# A nanobody against a helix-turn-helix protein

The target is a helix-turn-helix domain-containing protein from Enterobacteriaceae, or possibly one domain of it.

Target sequence: MQSPLRNVRKAHGFTLQHVAAGVQVNPATLSRIERLEQVPSIDLAERLANFFKGEISEMQILYRVEKRRWSIAMQ

Starting nanobody: QVQLQESGGGLVQSGGSLRLSCAASRNISSLKAVGWYRQAPGNQRELVASITNDGTTNYVDSVKGRFTISRDIAENTVYLQMNSLNPEDTAVYYCKGIELRGPSYDAYWGKGTQVTVSS

The site combines the target's helical residues Lys10, Ala11, His12, His18, Ala21, Gly22, Phe51 and Phe52 with its loop residues Gly13, Phe14, Lys53 and Glu55. The nanobody meets it with three binding loops, CDR1 to CDR3, and part of its framework. Numbering is sequential along each chain.

All structures and changes in binding here are computed, not measured. Each candidate is a mutation of the running best, initially the starting nanobody.

## CDR2 and CDR3 across the site

Does Ser50Gly hurt binding?

Result: Yes, predicted binding falls sharply. In CDR2, Ser50 rests against target Ala11 and hydrogen-bonds to its backbone. Glycine has no side chain to do either, which may explain why no reliable complex emerges.

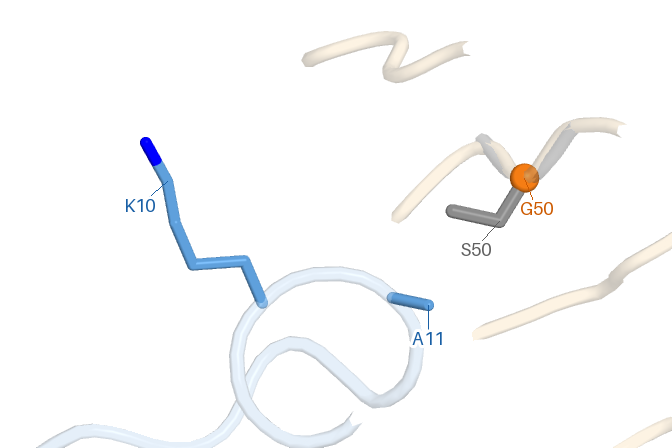
Ser50Gly overlaid on the earlier pose, with the old side chain gray, the new residue orange, and target Lys10 and Ala11 blue. Dashes in these pictures mark polar contacts in a single prediction; the text follows the consensus of the predictions, so the two can differ.

Is Pro103Glu harmful or helpful to the complex?

Result: Very harmful, in the prediction. Pro103 in CDR3 only grazes target His18 and Phe51, yet the glutamate candidate has no dependable placement. A charge may be unwelcome here, but such faint contacts leave the cause open.

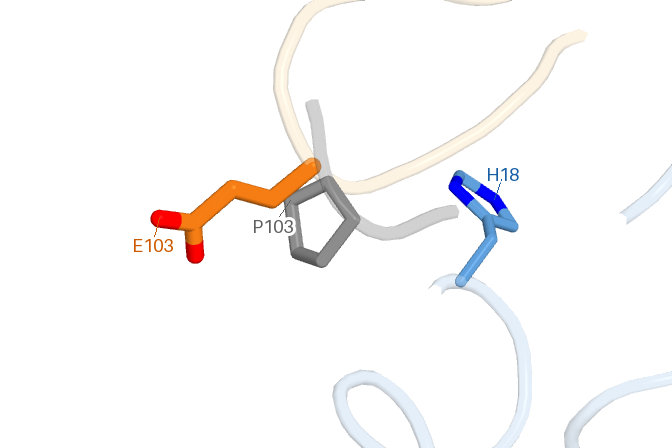
Pro103Glu overlaid on the earlier pose, near target His18.

Is there any binding benefit from Ser50Leu?

Result: None; it is a large predicted liability. Leucine adds bulk and cannot reproduce serine's hydrogen bond to target Ala11, and the binding arrangement becomes uncertain. Together with glycine, it suggests that this position needs a small side chain able to hydrogen-bond.

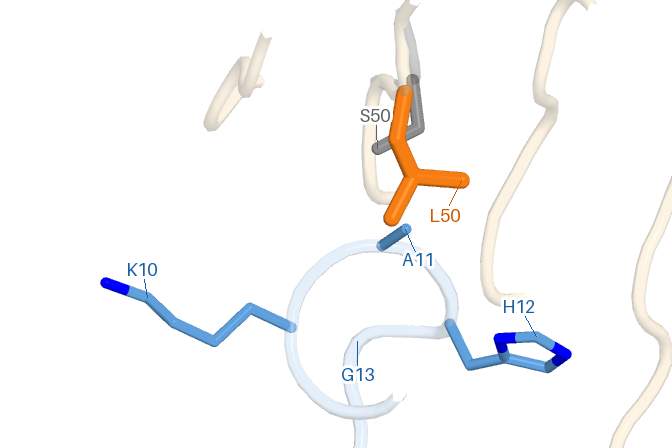
Ser50Leu overlaid on the earlier pose, beside target Lys10 through Gly13.

What is the verdict on Tyr105Pro?

Result: Strongly detrimental, as modelled. Tyr105 in CDR3 lies against target His12, Phe14 and Lys53. It hydrogen-bonds to His12, to the backbone of target Phe51 and Phe52, and through its own backbone to Lys53. Proline removes the aromatic ring, hydroxyl and backbone NH together, probably why no convincing fit is found.

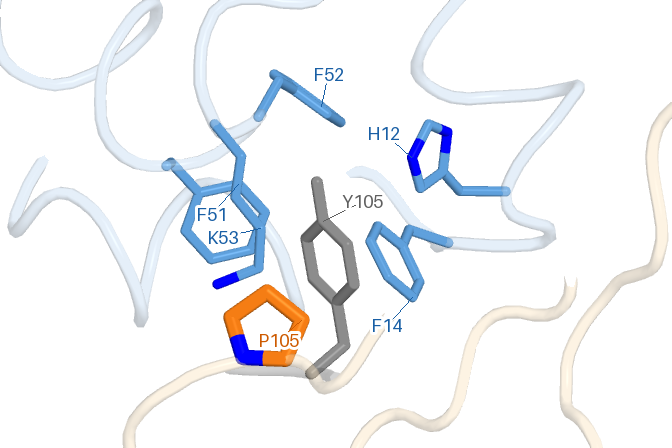
Tyr105Pro overlaid on the earlier pose, among target His12, Phe14, Phe51, Phe52 and Lys53.

Does Ser104Asp weaken binding?

Result: Yes, computed binding is far worse. Ser104 in CDR3 merely brushes target Lys53. Aspartate might seem a natural partner for lysine, but the candidate cannot be placed reliably, and the contacts do not say why.

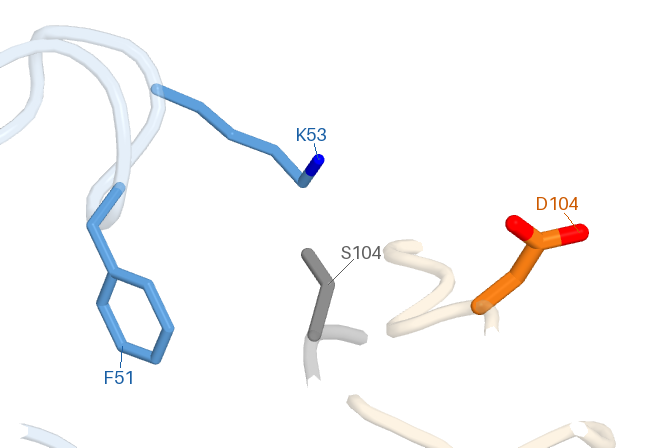
Ser104Asp overlaid on the earlier pose, near target Phe51 and Lys53.

Does Tyr105Lys harm or help the complex?

Result: It is predicted to do great harm. No trustworthy arrangement replaces tyrosine's packing and hydrogen bonds. A flexible, positive chain is presumably a poor substitute for a flat ring lying against target His12 and Phe14, especially beside the target's own positive Lys53.

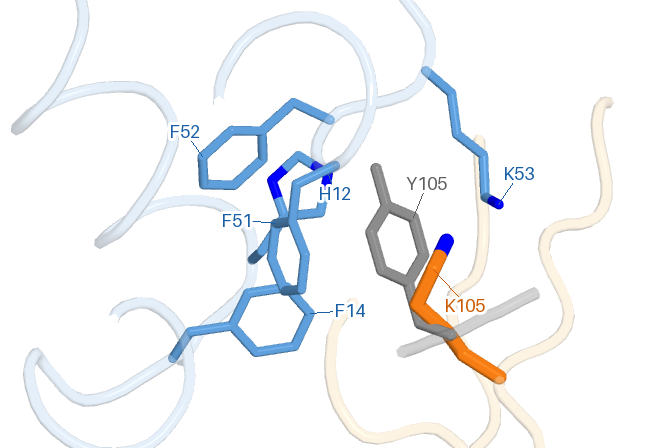
Tyr105Lys overlaid on the earlier pose, among target His12, Phe14, Phe51, Phe52 and Lys53.

## CDR3 along the target's helices

Does binding gain anything from Pro103Tyr?

Result: Yes, a predicted benefit, and this candidate becomes the running best. Where proline skimmed the surface, tyrosine sits against target Ala21. Binder Leu100 now meets target His18, the backbone of binder Ser104 hydrogen-bonds to that histidine, and binder Lys32 reaches target Phe14.

These gains apparently outweigh the losses: binder Leu47 and Asn58 leave target Ala11 and Lys10, respectively, and binder Tyr105 gives up its hydrogen bond to target His12.

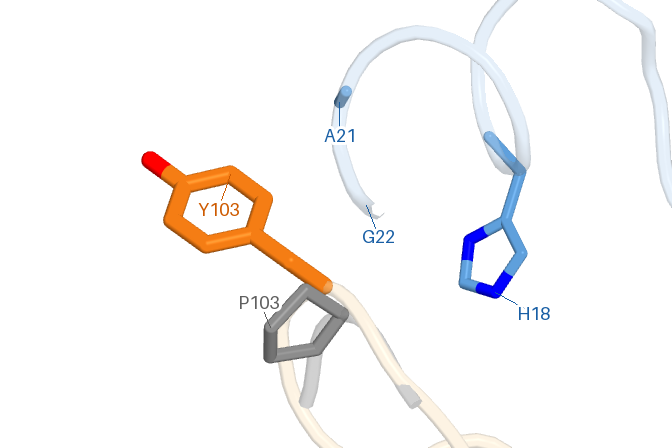
Pro103Tyr with target His18, Ala21 and Gly22.

How does Tyr105Phe fare?

Result: It is detrimental to predicted binding. The ring still contacts target His12, Phe14 and Lys53, but trades target Phe51 for Phe52 and loses the hydrogen bond to Phe51's backbone. Among other shifts, binder Leu100 and Ser104 release target His18, while the backbone of binder Tyr103 bonds to it. The missing hydroxyl probably helps position the loop.

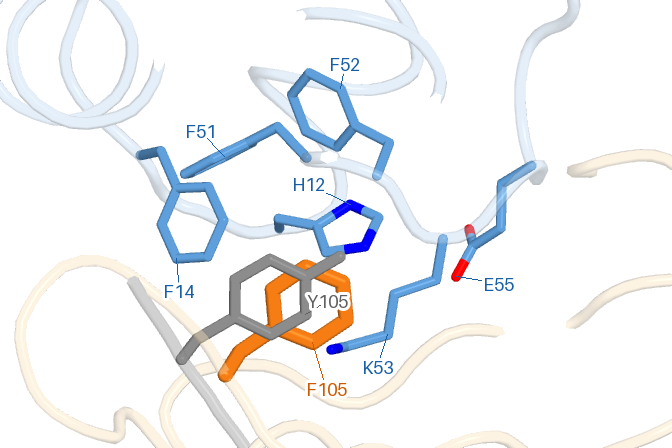
Tyr105Phe with target His12, Phe14, Phe51, Phe52, Lys53 and Glu55.

Does Leu100Lys hurt binding?

Result: Yes, the modelled loss is large. Leu100 in CDR3 covers target Phe14 and His18, whereas the lysine candidate finds no clear placement. Those rings likely suit a branched, nonpolar neighbour better than a charge that prefers water.

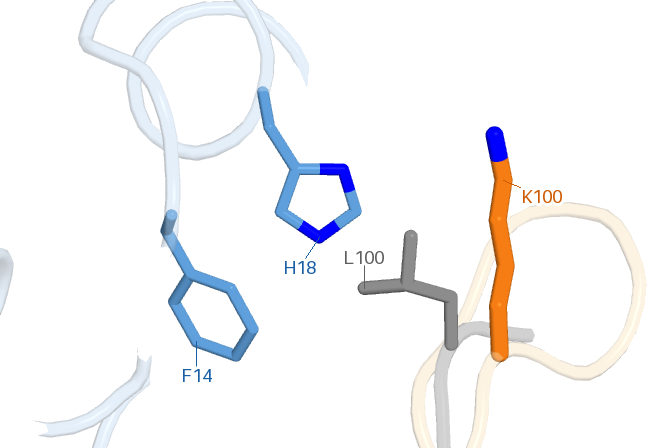
Leu100Lys overlaid on the earlier pose, beside target Phe14 and His18.

Is Tyr103Asn harmful or helpful?

Result: Helpful, by prediction, so Asn103 is carried forward in the new running best. Asparagine touches target Ala21 as tyrosine did, so that contact needs no aromatic ring. The unchanged contacts do not explain the improvement.

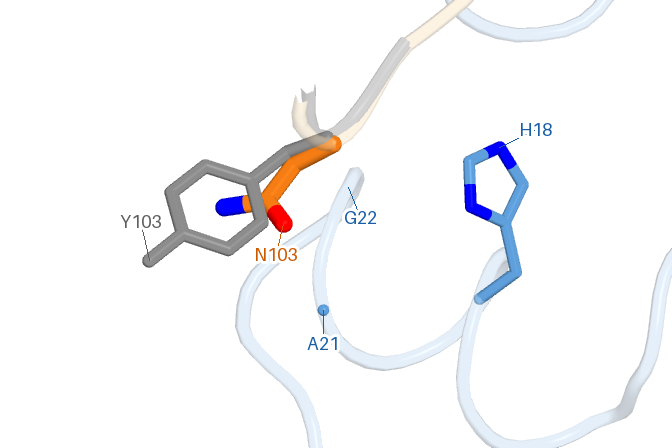
Tyr103Asn with target His18, Ala21 and Gly22.

Is there any benefit from Ser104Arg?

Result: None; expected binding drops steeply. Ser104 hydrogen-bonds to target His18 through its backbone, which arginine could in principle also do, yet no reliable complex forms. Since aspartate also fares badly, the loop may tolerate little extra size or charge here.

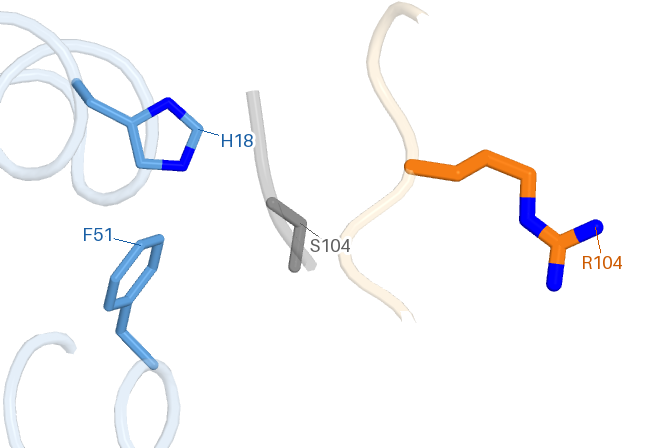
Ser104Arg overlaid on the earlier pose, near target His18 and Phe51.

## The base of CDR3, and CDR1

What is the verdict on Ala107Asp?

Result: Highly detrimental in the prediction. Ala107, near the end of CDR3, makes only glancing contact with target Lys53. Aspartate forms a salt bridge with target Lys67, outside the site, but the nanobody shifts and its Asn103 leaves target Ala21. The new charge pair seems unable to make up for the disturbed fit.

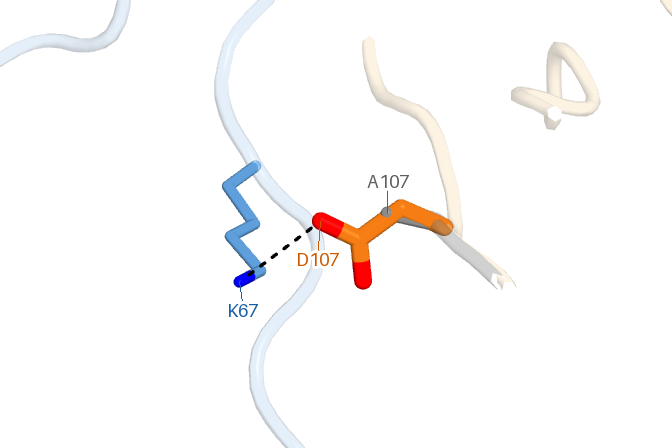
Ala107Asp with target Lys67, the earlier binder overlaid on the new pose.

Does Lys32Phe impair binding?

Result: Yes, severely, as computed. Both side chains at this CDR1 position lie against target Gly13 and Phe14. Elsewhere, binder Ala33, Tyr37 and Ser50 lose their packing against target His12, Glu55 and Ala11, respectively. The rigid ring may keep its own contacts at the expense of the surrounding surface.

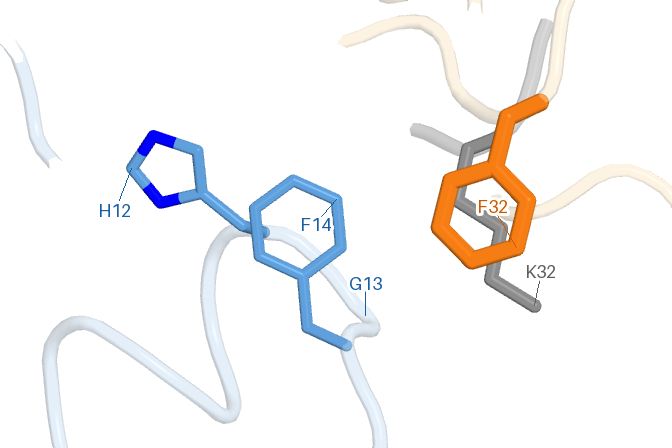
Lys32Phe with target His12, Gly13 and Phe14.

## The middle of CDR3

Is Asn103Ser harmful or helpful to the complex?

Result: Very harmful to modelled binding. Serine gives up target Ala21 and only skims target His18 and Phe51. Binder Lys32 and Leu100 lose target Phe14 and His18, respectively, although binder Asn58 regains target Lys10. Serine may be too short to brace the loop against the helix.

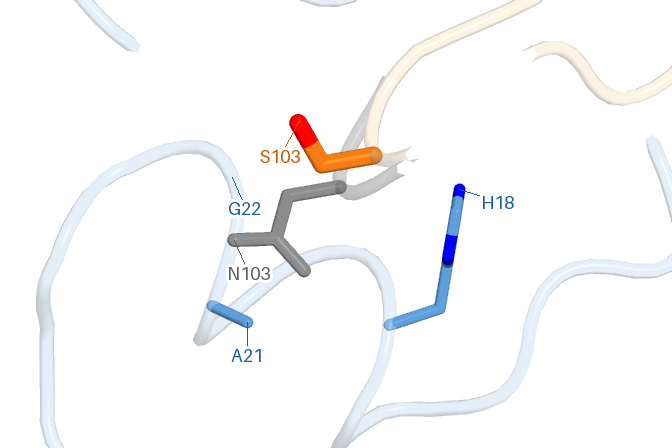
Asn103Ser with target His18, Ala21 and Gly22.

Does Asn103Leu offer any benefit?

Result: None; it is a predicted liability, though a milder one than serine. Leucine only brushes target His18, Ala21, Gly22 and Phe51. Binder Tyr105 recovers hydrogen bonds to target His12 and the backbone of target Phe52, but binder Leu100 and Ser104 let go of His18. Roughly matching asparagine's size appears insufficient to seat the loop.

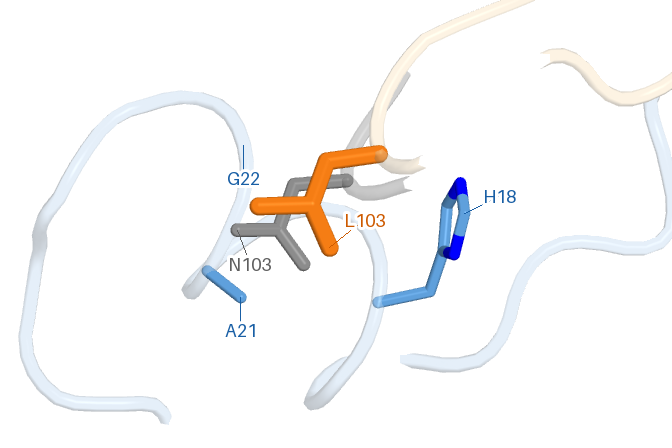
Asn103Leu with target His18, Ala21 and Gly22.

How does Tyr105Thr fare?

Result: It is strongly detrimental, as predicted. Tyrosine spans target His12, Phe14, Phe51 and Lys53 and bonds to Phe51's backbone, while the threonine candidate has no credible placement. Threonine keeps a hydroxyl, but probably lacks the reach and surface to use it here.

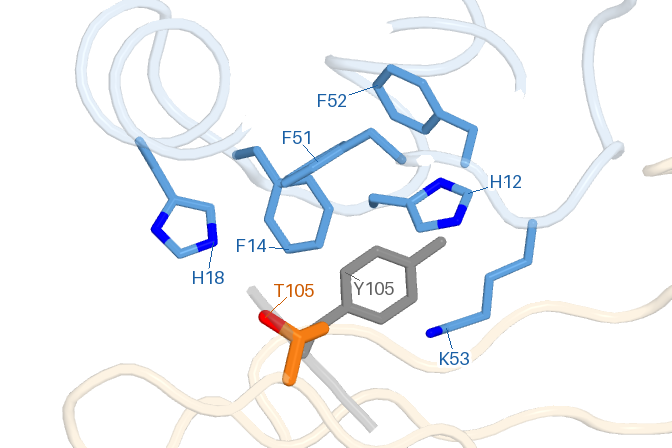
Tyr105Thr overlaid on the earlier pose, among target His12, Phe14, His18, Phe51, Phe52 and Lys53.

## What the target wants

The best design overall differs from the start only by Pro103Asn, reached by way of tyrosine. Its predicted binding is far better than the starting nanobody's, with moderate confidence in the modelled interface.

Final sequence: QVQLQESGGGLVQSGGSLRLSCAASRNISSLKAVGWYRQAPGNQRELVASITNDGTTNYVDSVKGRFTISRDIAENTVYLQMNSLNPEDTAVYYCKGIELRGNSYDAYWGKGTQVTVSS

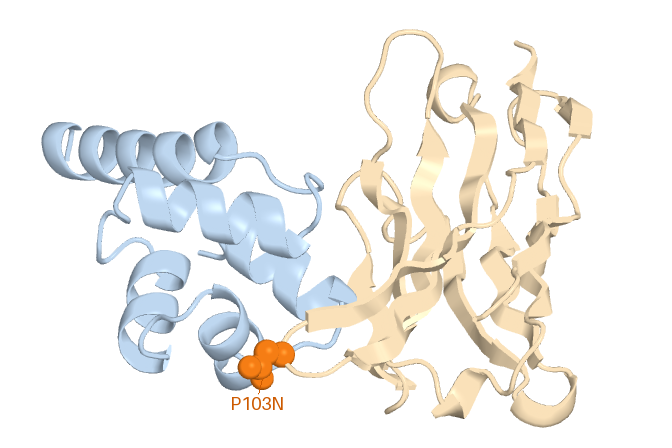
The whole final complex, with the target pale blue, the binder pale orange and the Pro103Asn side chain as orange spheres.

The predictions favor a CDR3 built around Tyr105, which offers both an aromatic ring and a hydrogen bond to the target's backbone. Beside it, they favor nonpolar Leu100 against target Phe14 and His18, and small, uncharged Ser104. At binder position 103, both improvements coincide with packing against target Ala21, and asparagine does best.

Outside CDR3, the predictions favor Ser50 as a compact hydrogen-bonding partner for target Ala11, and flexible Lys32 over phenylalanine. Binder Tyr37 and Lys96 engage target Glu55 by a hydrogen bond and a salt bridge, and binder Ala33 and Ile98 rest against target His12, though no candidate tests these positions.

The predictions discourage replacing Tyr105, shrinking or enlarging Ser50, and adding charge to CDR3: every charged residue tried at binder positions 100, 103, 104, 105 and 107 is computed to bind far worse, even when it makes a new salt bridge.